Substitutions in an antibody Fv modelled against FliT

A helical tryptophan, touched by both antibody chains, marks the modelled binding site on the flagellar protein FliT. All structures and effects on binding described here are computational predictions, and none has been measured.

Target sequence: MSQILIDYYKAIEDSSHKMLEAAKVEDWDGVVRYEGACAVLIEQLRHKARAEKLSPEHRSEKTRIMQRILRNDAQIRCLAEPWLEQFDSQFAGQPQLLH

Starting Fv: VH: EVQLVQSGAEVKKPGESLKISCKGSGYLLFFYMIAWVRQMPGKGLEWMGMILFYNVRIRYSPSFQGQVTISADKSITTAYLQWSSLKASDTAMYYCARIMIYLGNTLGYWGQGTLVTVSS VL: DIVMTQTPLSSPVTLGQPASISCRSSQSLVTSNGKTLLSWLQQRPGQPPRLLIYKVSDRFSGVPDRFSGSGAGTDFTLKISRVEAEDVGVYYCMQSQQTPYTFGGGTKVEIK

Structure prediction before any mutation:
């Protein structure tokens, strides 16, 4: 395979964007599928990154990609708040254990 | 596809400690949650409890509270189930499963299971 | 705790014929969001369980359309329109409306 390291970051961002678009239309199955895609790509990236380094220009691009992914995650959290409130009620009455 | 990979089968004696693991994929959303489910030989499924990785919130089934410890290591995307002192009645298959909050907290992805045998 | 009662305990079925499994909860599974948190799981021999149906009638990714769920209130049904050899196993209903999450006792589907 001749895919360079930055292409993994681009693919992860593409799945993150699809995940956000799915959340906007309440397609939660789609969110789960694209989360799964992100997870696979991240494992592949971790493996590939043991053998390769990003060029200086790609490091800058990686940073911008990661910032966009974080913004997507924040928006998905806001869209999920009604489900999170329902879920949080199921933890009522038990102490939170920090690890 | 999302995969949960559990540690291998264990053969133990009563009174011994044990910690089994459930490793997930590396991408953690704020709502990444794992449940542990017991299946005794020839029996049905029993929900033992769950853990939210983001802030390490844990909820036990009353039947298992004080009997086991659920924990996680976010850095390696791994949940744990632990006994301080095993009993023969702990002989069972133990599954981890991903709780799918958006799908109504259902158990959407399952590990392969860890068989724990406790015999004298 | 919410008690989940499944019937029948065993369902021998001729290949290609339908199967129907019932599940009753001891109380309502409806959340404040108006969603009903009833799921169906399949456990093939020697395998971990897998999700078939969630929220009463929604098929999970990769589940064939011969599986369908229905129900309301406290009474729920899983139907297999045409049983295939690969459908042999134990089926569980599960509620996730409140902790502890609880399962039905299981229904064994087998080819006769």
């Amino acid at each position: 395979m001749s895919q360079i390291l930055i292409d993994y970051y681009k693919a992860i961002e593409d799945s993150s964007h699809k995940m956000l678009e799915a959340a906007k239309v309440e397609d939660w199955d789609g969110v789960v599928r694209y989360e799964g895609a992100c997870a696979v790509l991240i494992e592949q990236l971790r493996h590939k990154a043991r053998a390769e380094k990003l060029s200086p220009e790609h490091r800058s691009e990686k940073t911008r990609i990661m910032q966009r992914i974080l913004r997507n995650d924040a928006q998905i959290r806001c869209l999920a708040e009604p489900w999170l409130e329902q879920f949080d009620s199921q933890f009522a009455g038990q102490p939170q254990l920090l690890h | 596809e999302v995969q949960l990979v559990q540690s291998g089968a264990e053969v133990k004696k009563p009174g011994e400690s044990l910690k089994i693991s459930c490793k997930g994929s590396g991408y953690l959303l704020f709502f990444y949650m794992i449940a542990w489910v017991r299946q005794m030989p020839g029996k049905g499924l029993e929900w033992m409890g769950m853990i939210l990785f983001y802030n390490v919130r844990i909820r036990y089934s009353p039947s298992f509270q004080g009997q086991v410890t659920i924990s996680a290591d976010k850095s390696i995307t791994t949940a744990y189930l632990q006994w301080s002192s095993l009993k023969a009645s702990d002989t069972a298959m133990y599954y981890c499963a991903r709780i799918m909050i958006y799908l109504g907290n259902t158990l959407g992805y399952w590990g392969q299971g860890t068989l724990v045998t406790v015999s004298s | 705790d919410i008690v989940m009662t499944q019937t029948p305990l065993s369902s021998p079925v001729t290949l290609g014929q339908p199967a129907s499994i019932s599940c009753r909860s001891s109380q309502s599974l409806v959340t404040s969001n108006g969603k009903t948190l009833l799921s169906w799981l399949q456990q093939r021999p020697g395998q971990p369980p897998r999700l078939l149906i969630y929220k009463v009638s929604d098929r999970f990714s990769g589940v064939p359309d011969r599986f369908s769920g229905s129900g309301a209130g406290t009474d729920f049904t899983l139907k297999i329109s045409r049983v295939e050899a690969e459908d042999v196993g134990v089926y569980y209903c599960m509620q996730s409306q409140q902790t502890p999450y609880t399962f039905g006792g299981g229904t064994k589907v087998e080819i006769k």

Numbering runs sequentially along each chain and follows no antibody scheme. Each variant is built on and compared with the best design so far, called the parent.

Light-chain Ser96Thr alters a CDR-L3 residue whose backbone hydrogen-bonds to target Gln90. In a word, the prediction is neutral, and the parent stays. The bond persists, as expected of one that does not use the binder's side chain.

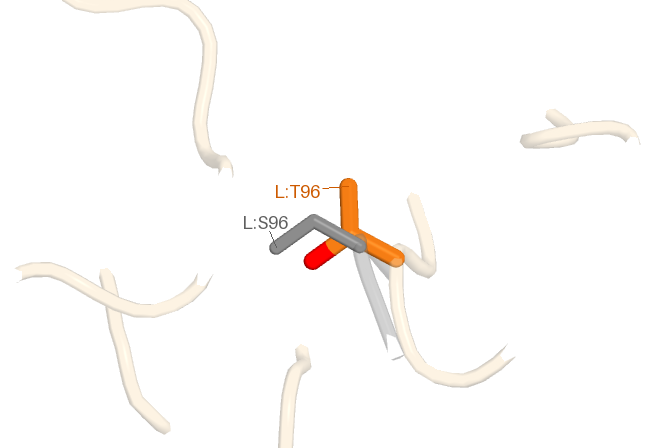
Light-chain Ser96Thr, with the old side chain gray and the new one orange; target residues, blue in close-ups, are too distant to appear here. The close-ups each come from a single predicted structure, whose polar contacts are dashed; the text goes by what most predictions agree on, which may be fewer bonds.

Heavy-chain Tyr102Leu comes with light-chain Lys35Tyr. The original tyrosine packs against target Trp28, Val31 and Ala80, and the lysine against Trp83, the site's shared tryptophan. Once both are introduced, the Fv is predicted to bind more tightly and becomes the parent. The leucine exchanges Ala80 for Trp83, which the new tyrosine also touches. Both may suit this nonpolar surface, but their contributions cannot be separated.

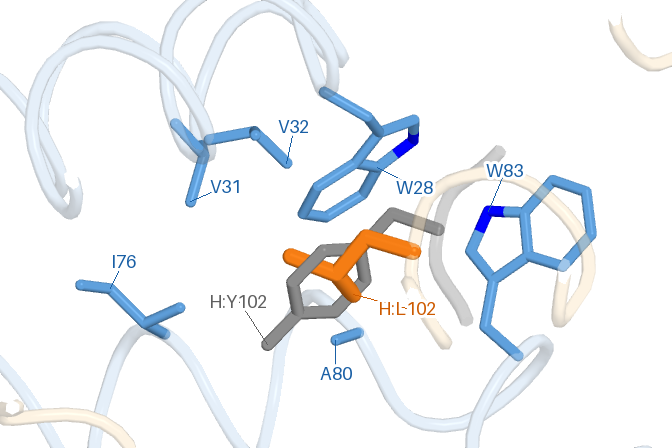
Heavy-chain Tyr102Leu with target Trp28, Val31, Ala80 and Trp83.

Heavy-chain Tyr27Lys replaces a CDR-H1 ring that, in this parent, only grazes target Glu35 and Ile42. The predicted hold is far looser, and the parent stays. The variant cannot be placed reliably on the target. A charge may be unwelcome near Ile42, but such faint contacts do not explain so large a loss.

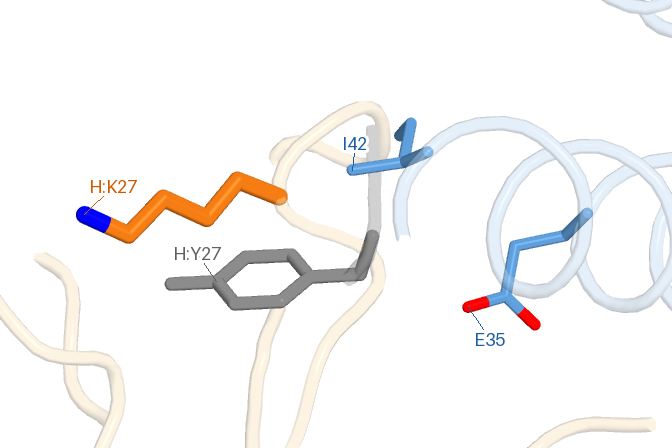
Heavy-chain Tyr27Lys with target Glu35 and Ile42.

Heavy-chain Met100Leu changes a CDR-H3 residue resting on target Val32. The computed verdict is better, and the substitution is carried forward. Leucine keeps the same partner, so the gain may come from a less flexible side chain fitting the same nonpolar spot.

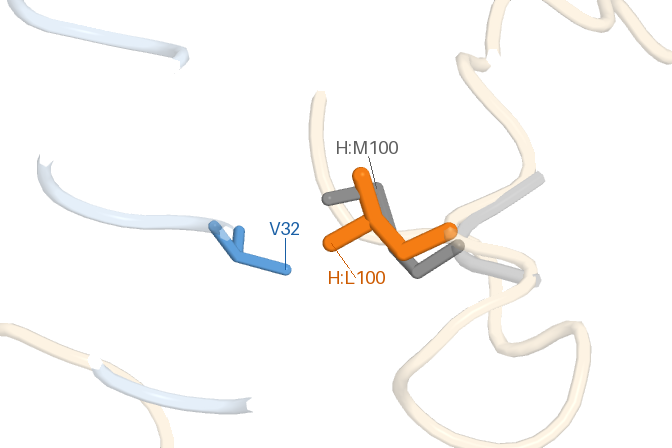
Heavy-chain Met100Leu with target Val32.

Light-chain Tyr35Phe removes the hydroxyl from the ring lying against target Trp83. With it, modelled binding is neither tighter nor weaker, and tyrosine is retained. Phenylalanine also meets Trp83, suggesting that the hydroxyl adds little.

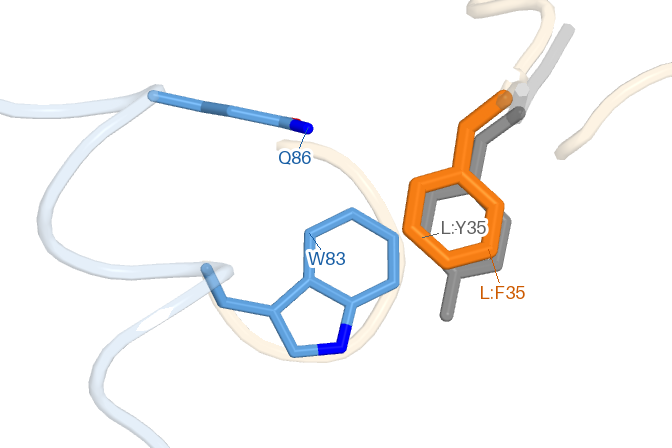
Light-chain Tyr35Phe with target Trp83 and Gln86.

Heavy-chain Leu103Glu is paired with light-chain Asn33Gly. The CDR-H3 leucine sits against target Trp28, Asp29 and Val32, while the asparagine skims target Pro82 and Gln86. The expected grip is much looser, and both are dropped. Neither new residue keeps a steady contact, the Fv shifts, and heavy-chain Arg98 loses its salt bridge to target Glu35. Repulsion between the new glutamate and Asp29 is plausible, though the glycine may contribute.

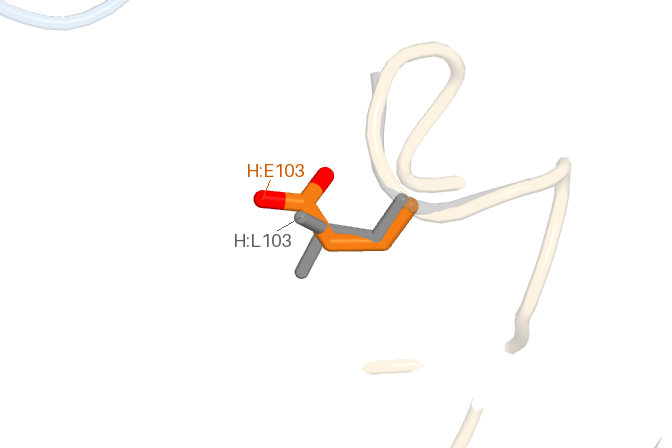
Heavy-chain Leu103Glu, with the parent laid onto the new pose and no target residue near enough to draw.

Heavy-chain Arg98Met and Gly104Ser replace the arginine bridging to target Glu35 and a glycine that brushes target Trp83. The pair is, in short, predicted to be worse and is not kept. Neither replacement engages the target steadily, and heavy-chain Leu100 loses target Val32. The missing charge pair is a likely cause, although serine could also distort the loop.

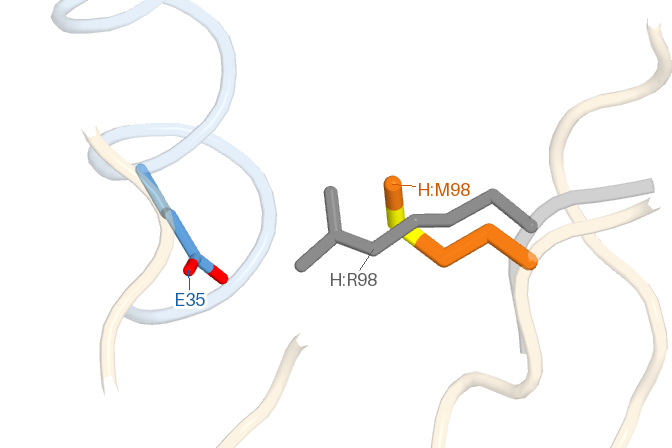
Heavy-chain Arg98Met with target Glu35.

Heavy-chain Tyr54Ala truncates a CDR-H2 residue hydrogen-bonded to target Arg77. After the change, predicted affinity is about the same, and the parent stands. Alanine makes no lasting contact, so the bond seems to be worth little, perhaps because water can replace it.

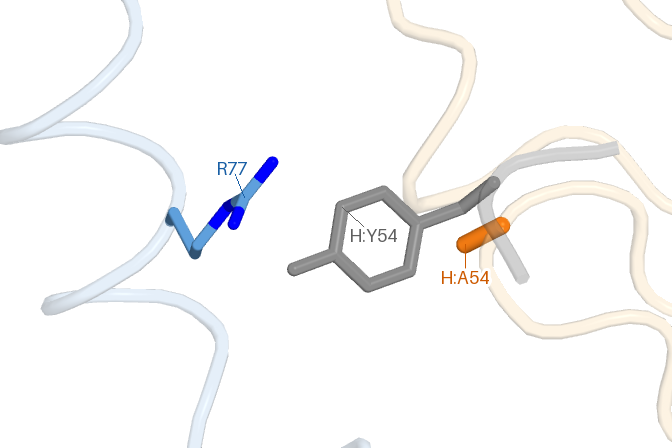
Heavy-chain Tyr54Ala with target Arg77.

Heavy-chain Leu103Lys and Asn105Ser alter the leucine on target Trp28, Asp29 and Val32 and an asparagine hydrogen-bonded to target Gln90. The modelled hold loosens, and neither is kept. Lysine forms a salt bridge with Asp29 but gives up the nonpolar packing, while serine only grazes target Phe87 and Gln90. The new charge pair apparently does not repay the combined losses.

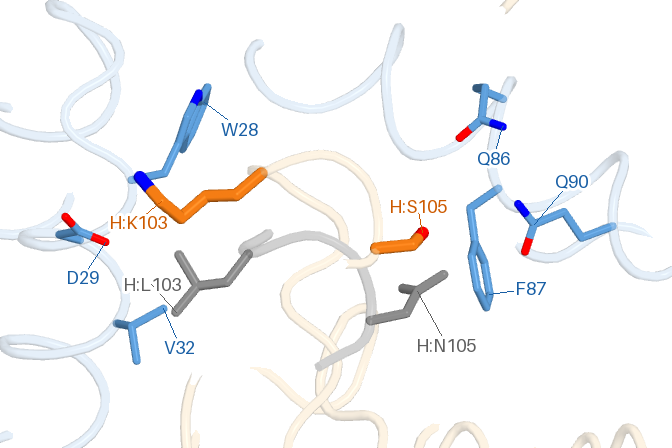
Heavy-chain Leu103Lys and Asn105Ser with target Trp28, Asp29, Val32, Phe87 and Gln90.

Heavy-chain Asn105Arg changes that partner of target Gln90 on its own. The one-word prediction is worse, so asparagine remains. Arginine lies against Gln90 without a hydrogen bond, and light-chain Ser96 loses its backbone bond to the same residue. The longer side chain probably disturbs this polar cluster.

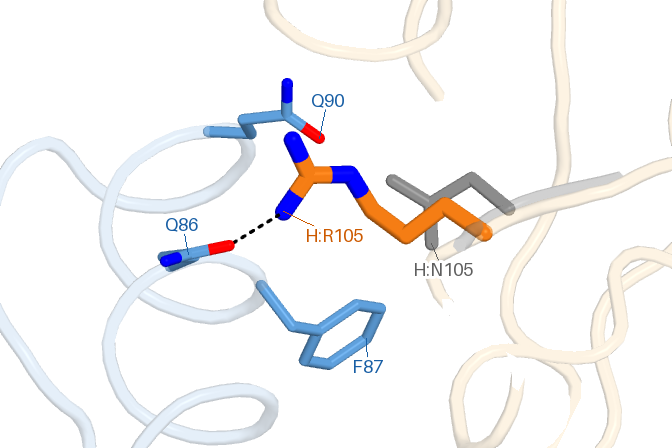
Heavy-chain Asn105Arg with target Gln86, Phe87 and Gln90.

Heavy-chain Met33Val shortens a CDR-H1 residue touching target Phe87 and Phe91. With valine in place, the Fv is predicted to be a far tighter binder and becomes the parent. Valine touches only Phe87, and heavy-chain Asn105 loses its bond to target Gln90. Heavy-chain Tyr27, however, gains packing with target Met19 and Cys38 and a backbone hydrogen bond to Glu35. The compact side chain may let the whole loop seat better.

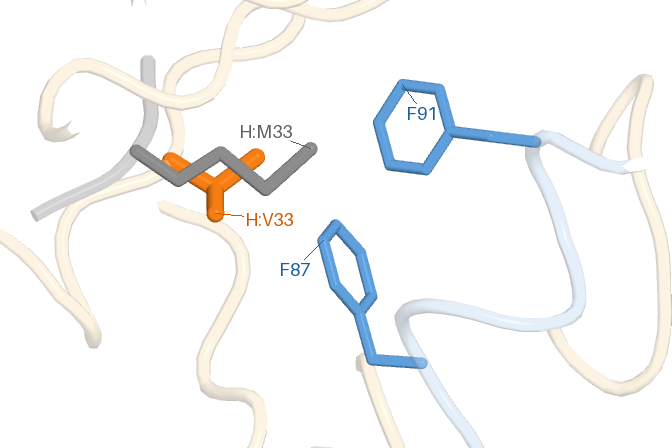
Heavy-chain Met33Val with target Phe87 and Phe91.

Light-chain Thr31Gly removes a CDR-L1 side chain that leans on target Gln86. The computed hold is neither tighter nor looser, and threonine stays. Glycine scarcely reaches Gln86, but light-chain Asn33 now meets target Trp83 and Gln86, which may compensate.

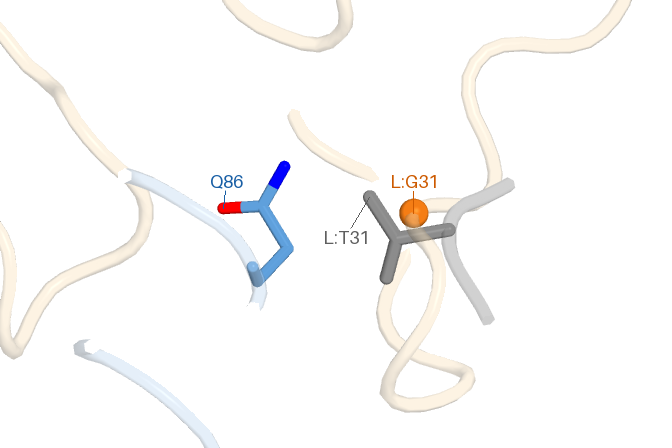
Light-chain Thr31Gly with target Gln86.

Heavy-chain Tyr109Leu replaces a CDR-H3 ring in contact with target Val32. Neutral best describes the prediction, and the parent is unchanged. Leucine loses the contact, while light-chain Ser61 gains a hydrogen bond to target Asp29. The ring may be dispensable because other CDR-H3 residues also cover Val32.

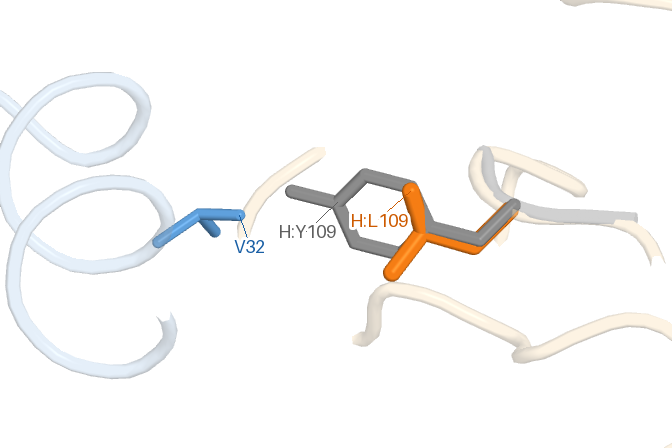
Heavy-chain Tyr109Leu with target Val32.

Heavy-chain Arg57Tyr and Ile101Gly come together. The CDR-H2 arginine forms a salt bridge with target Asp88 and touches Phe91, while the CDR-H3 isoleucine nestles against target Trp83, Leu84 and Phe87. Once both are made, predicted binding is far weaker, and the pair is discarded. Tyrosine merely brushes target Phe91 and Pro95, and glycine has no steady partner. Uncovering the nonpolar patch is probably costly, though either substitution could be responsible.

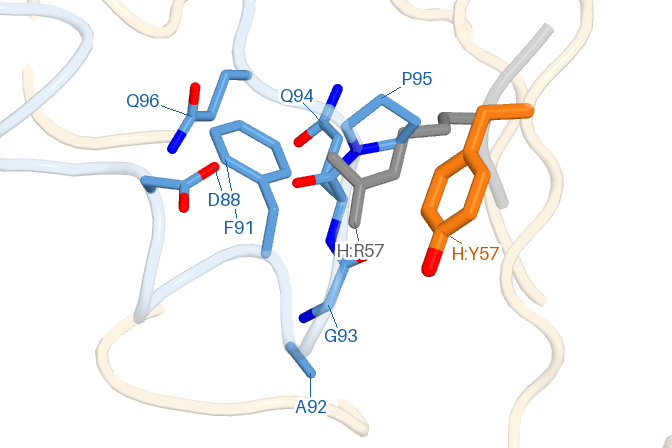
Heavy-chain Arg57Tyr with target Asp88, Phe91 and Pro95.

Heavy-chain Arg57Asp reverses the charge of the same residue beside target Asp88 and Phe91. The expected hold is essentially unchanged, and arginine is retained. Aspartate loses both contacts and just reaches target Gln96. The salt bridge thus appears dispensable, which points to heavy-chain Ile101Gly in the preceding loss without proving it.

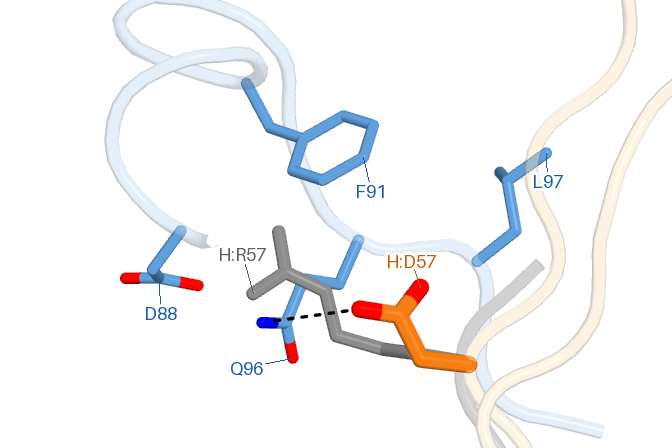
Heavy-chain Arg57Asp with target Asp88, Phe91 and Gln96.

Heavy-chain Tyr109Asn puts a small polar residue in place of the ring on target Val32. The modelled result is, in brief, neutral, and the parent stays. Like leucine, asparagine makes no stable contact, consistent with a peripheral position.

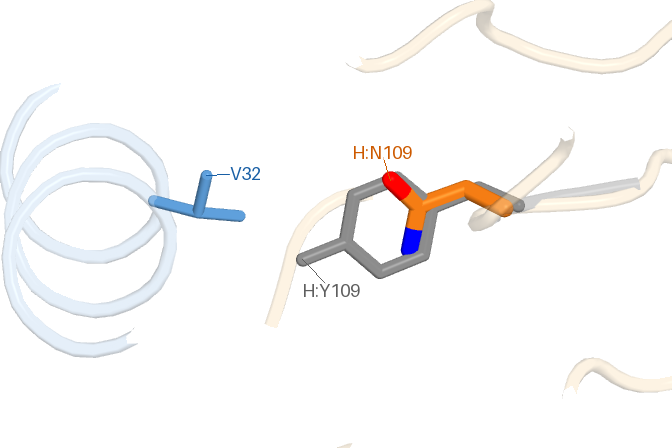
Heavy-chain Tyr109Asn with target Val32.

Heavy-chain Leu103Trp accompanies light-chain Lys55Tyr. The leucine covers target Trp28, Asp29 and Val32, and the CDR-L2 lysine touches target Trp83. Together they give a weaker predicted binder and are not carried forward. Tryptophan keeps the leucine's partners and tyrosine hydrogen-bonds to Trp83, so the local contacts do not explain the decline. Added bulk at either position may strain the fit.

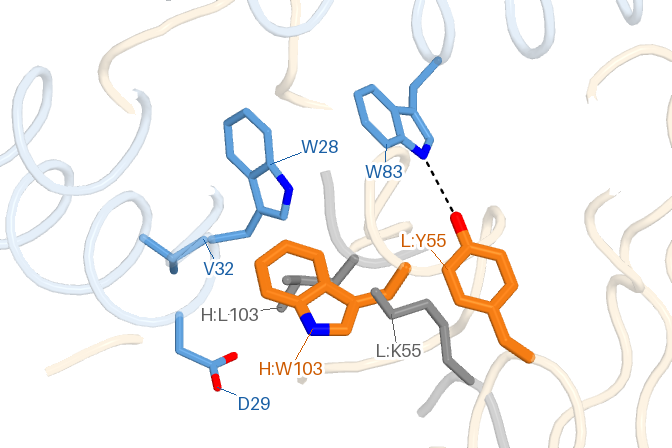
Heavy-chain Leu103Trp and light-chain Lys55Tyr with target Trp28, Asp29, Val32 and Trp83.

Heavy-chain Leu103Arg changes only the leucine on target Trp28, Asp29 and Val32. The computed effect is a looser hold, and leucine stays. Arginine keeps Trp28 and forms a salt bridge with Asp29 but loses Val32. As the lysine variant also suggests, a compact nonpolar fit seems to matter more here than charge pairing.

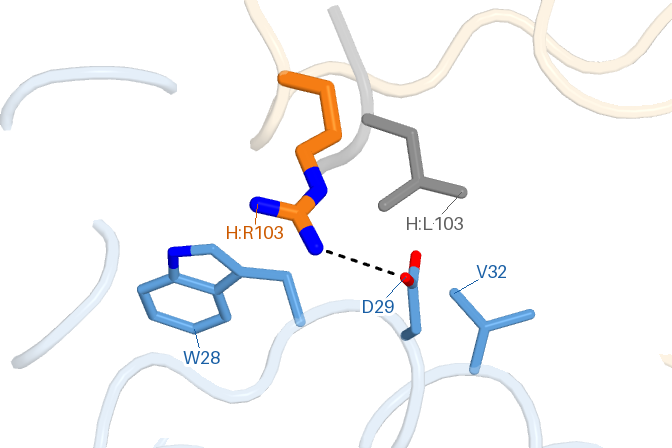
Heavy-chain Leu103Arg with target Trp28, Asp29 and Val32.

The best design overall carries heavy-chain Met33Val, Met100Leu and Tyr102Leu with light-chain Lys35Tyr. It is predicted to bind far better than the starting Fv, and its interface is modelled with confidence.

Final Fv: VH: EVQLVQSGAEVKKPGESLKISCKGSGYLLFFYVIAWVRQMPGKGLEWMGMILFYNVRIRYSPSFQGQVTISADKSITTAYLQWSSLKASDTAMYYCARILILLGNTLGYWGQGTLVTVSS VL: DIVMTQTPLSSPVTLGQPASISCRSSQSLVTSNGYTLLSWLQQRPGQPPRLLIYKVSDRFSGVPDRFSGSGAGTDFTLKISRVEAEDVGVYYCMQSQQTPYTFGGGTKVEIK

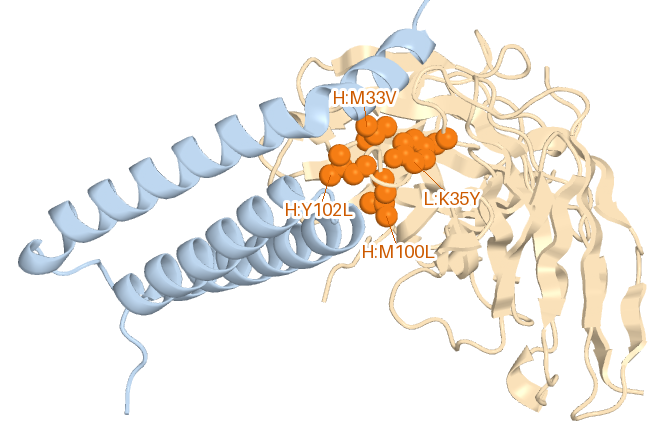
The whole final complex, with the target pale blue, the Fv pale orange and the side chains that differ from the start as orange spheres.

Against FliT, the predictions favor aliphatic side chains across heavy-chain positions 100 to 103. Leucines at 100, 102 and 103 together cover target Trp28, Val31 and Val32, and isoleucine at 101 meets target Trp83, Leu84 and Phe87. The clearest single gains replace methionine with a branched residue: valine at heavy-chain 33, beside target Phe87, and leucine at heavy-chain 100. Tyrosine and phenylalanine serve about equally at light-chain 35, against target Trp83.

Around this core, the predictions favor keeping heavy-chain Tyr27 against target Met19, Cys38 and Ile42, heavy-chain Asn105 near target Gln86 and Gln90, and probably heavy-chain Arg98 opposite target Glu35. Heavy-chain positions 54 and 109 and light-chain positions 31 and 96 tolerate the substitutions tried, and heavy-chain 57 accepts aspartate. On the heavy chain, the predictions argue against lysine at 27 and arginine at 103 or 105 and, on the weaker evidence of paired substitutions, against glycine at 101 and other charged or bulky residues at 103.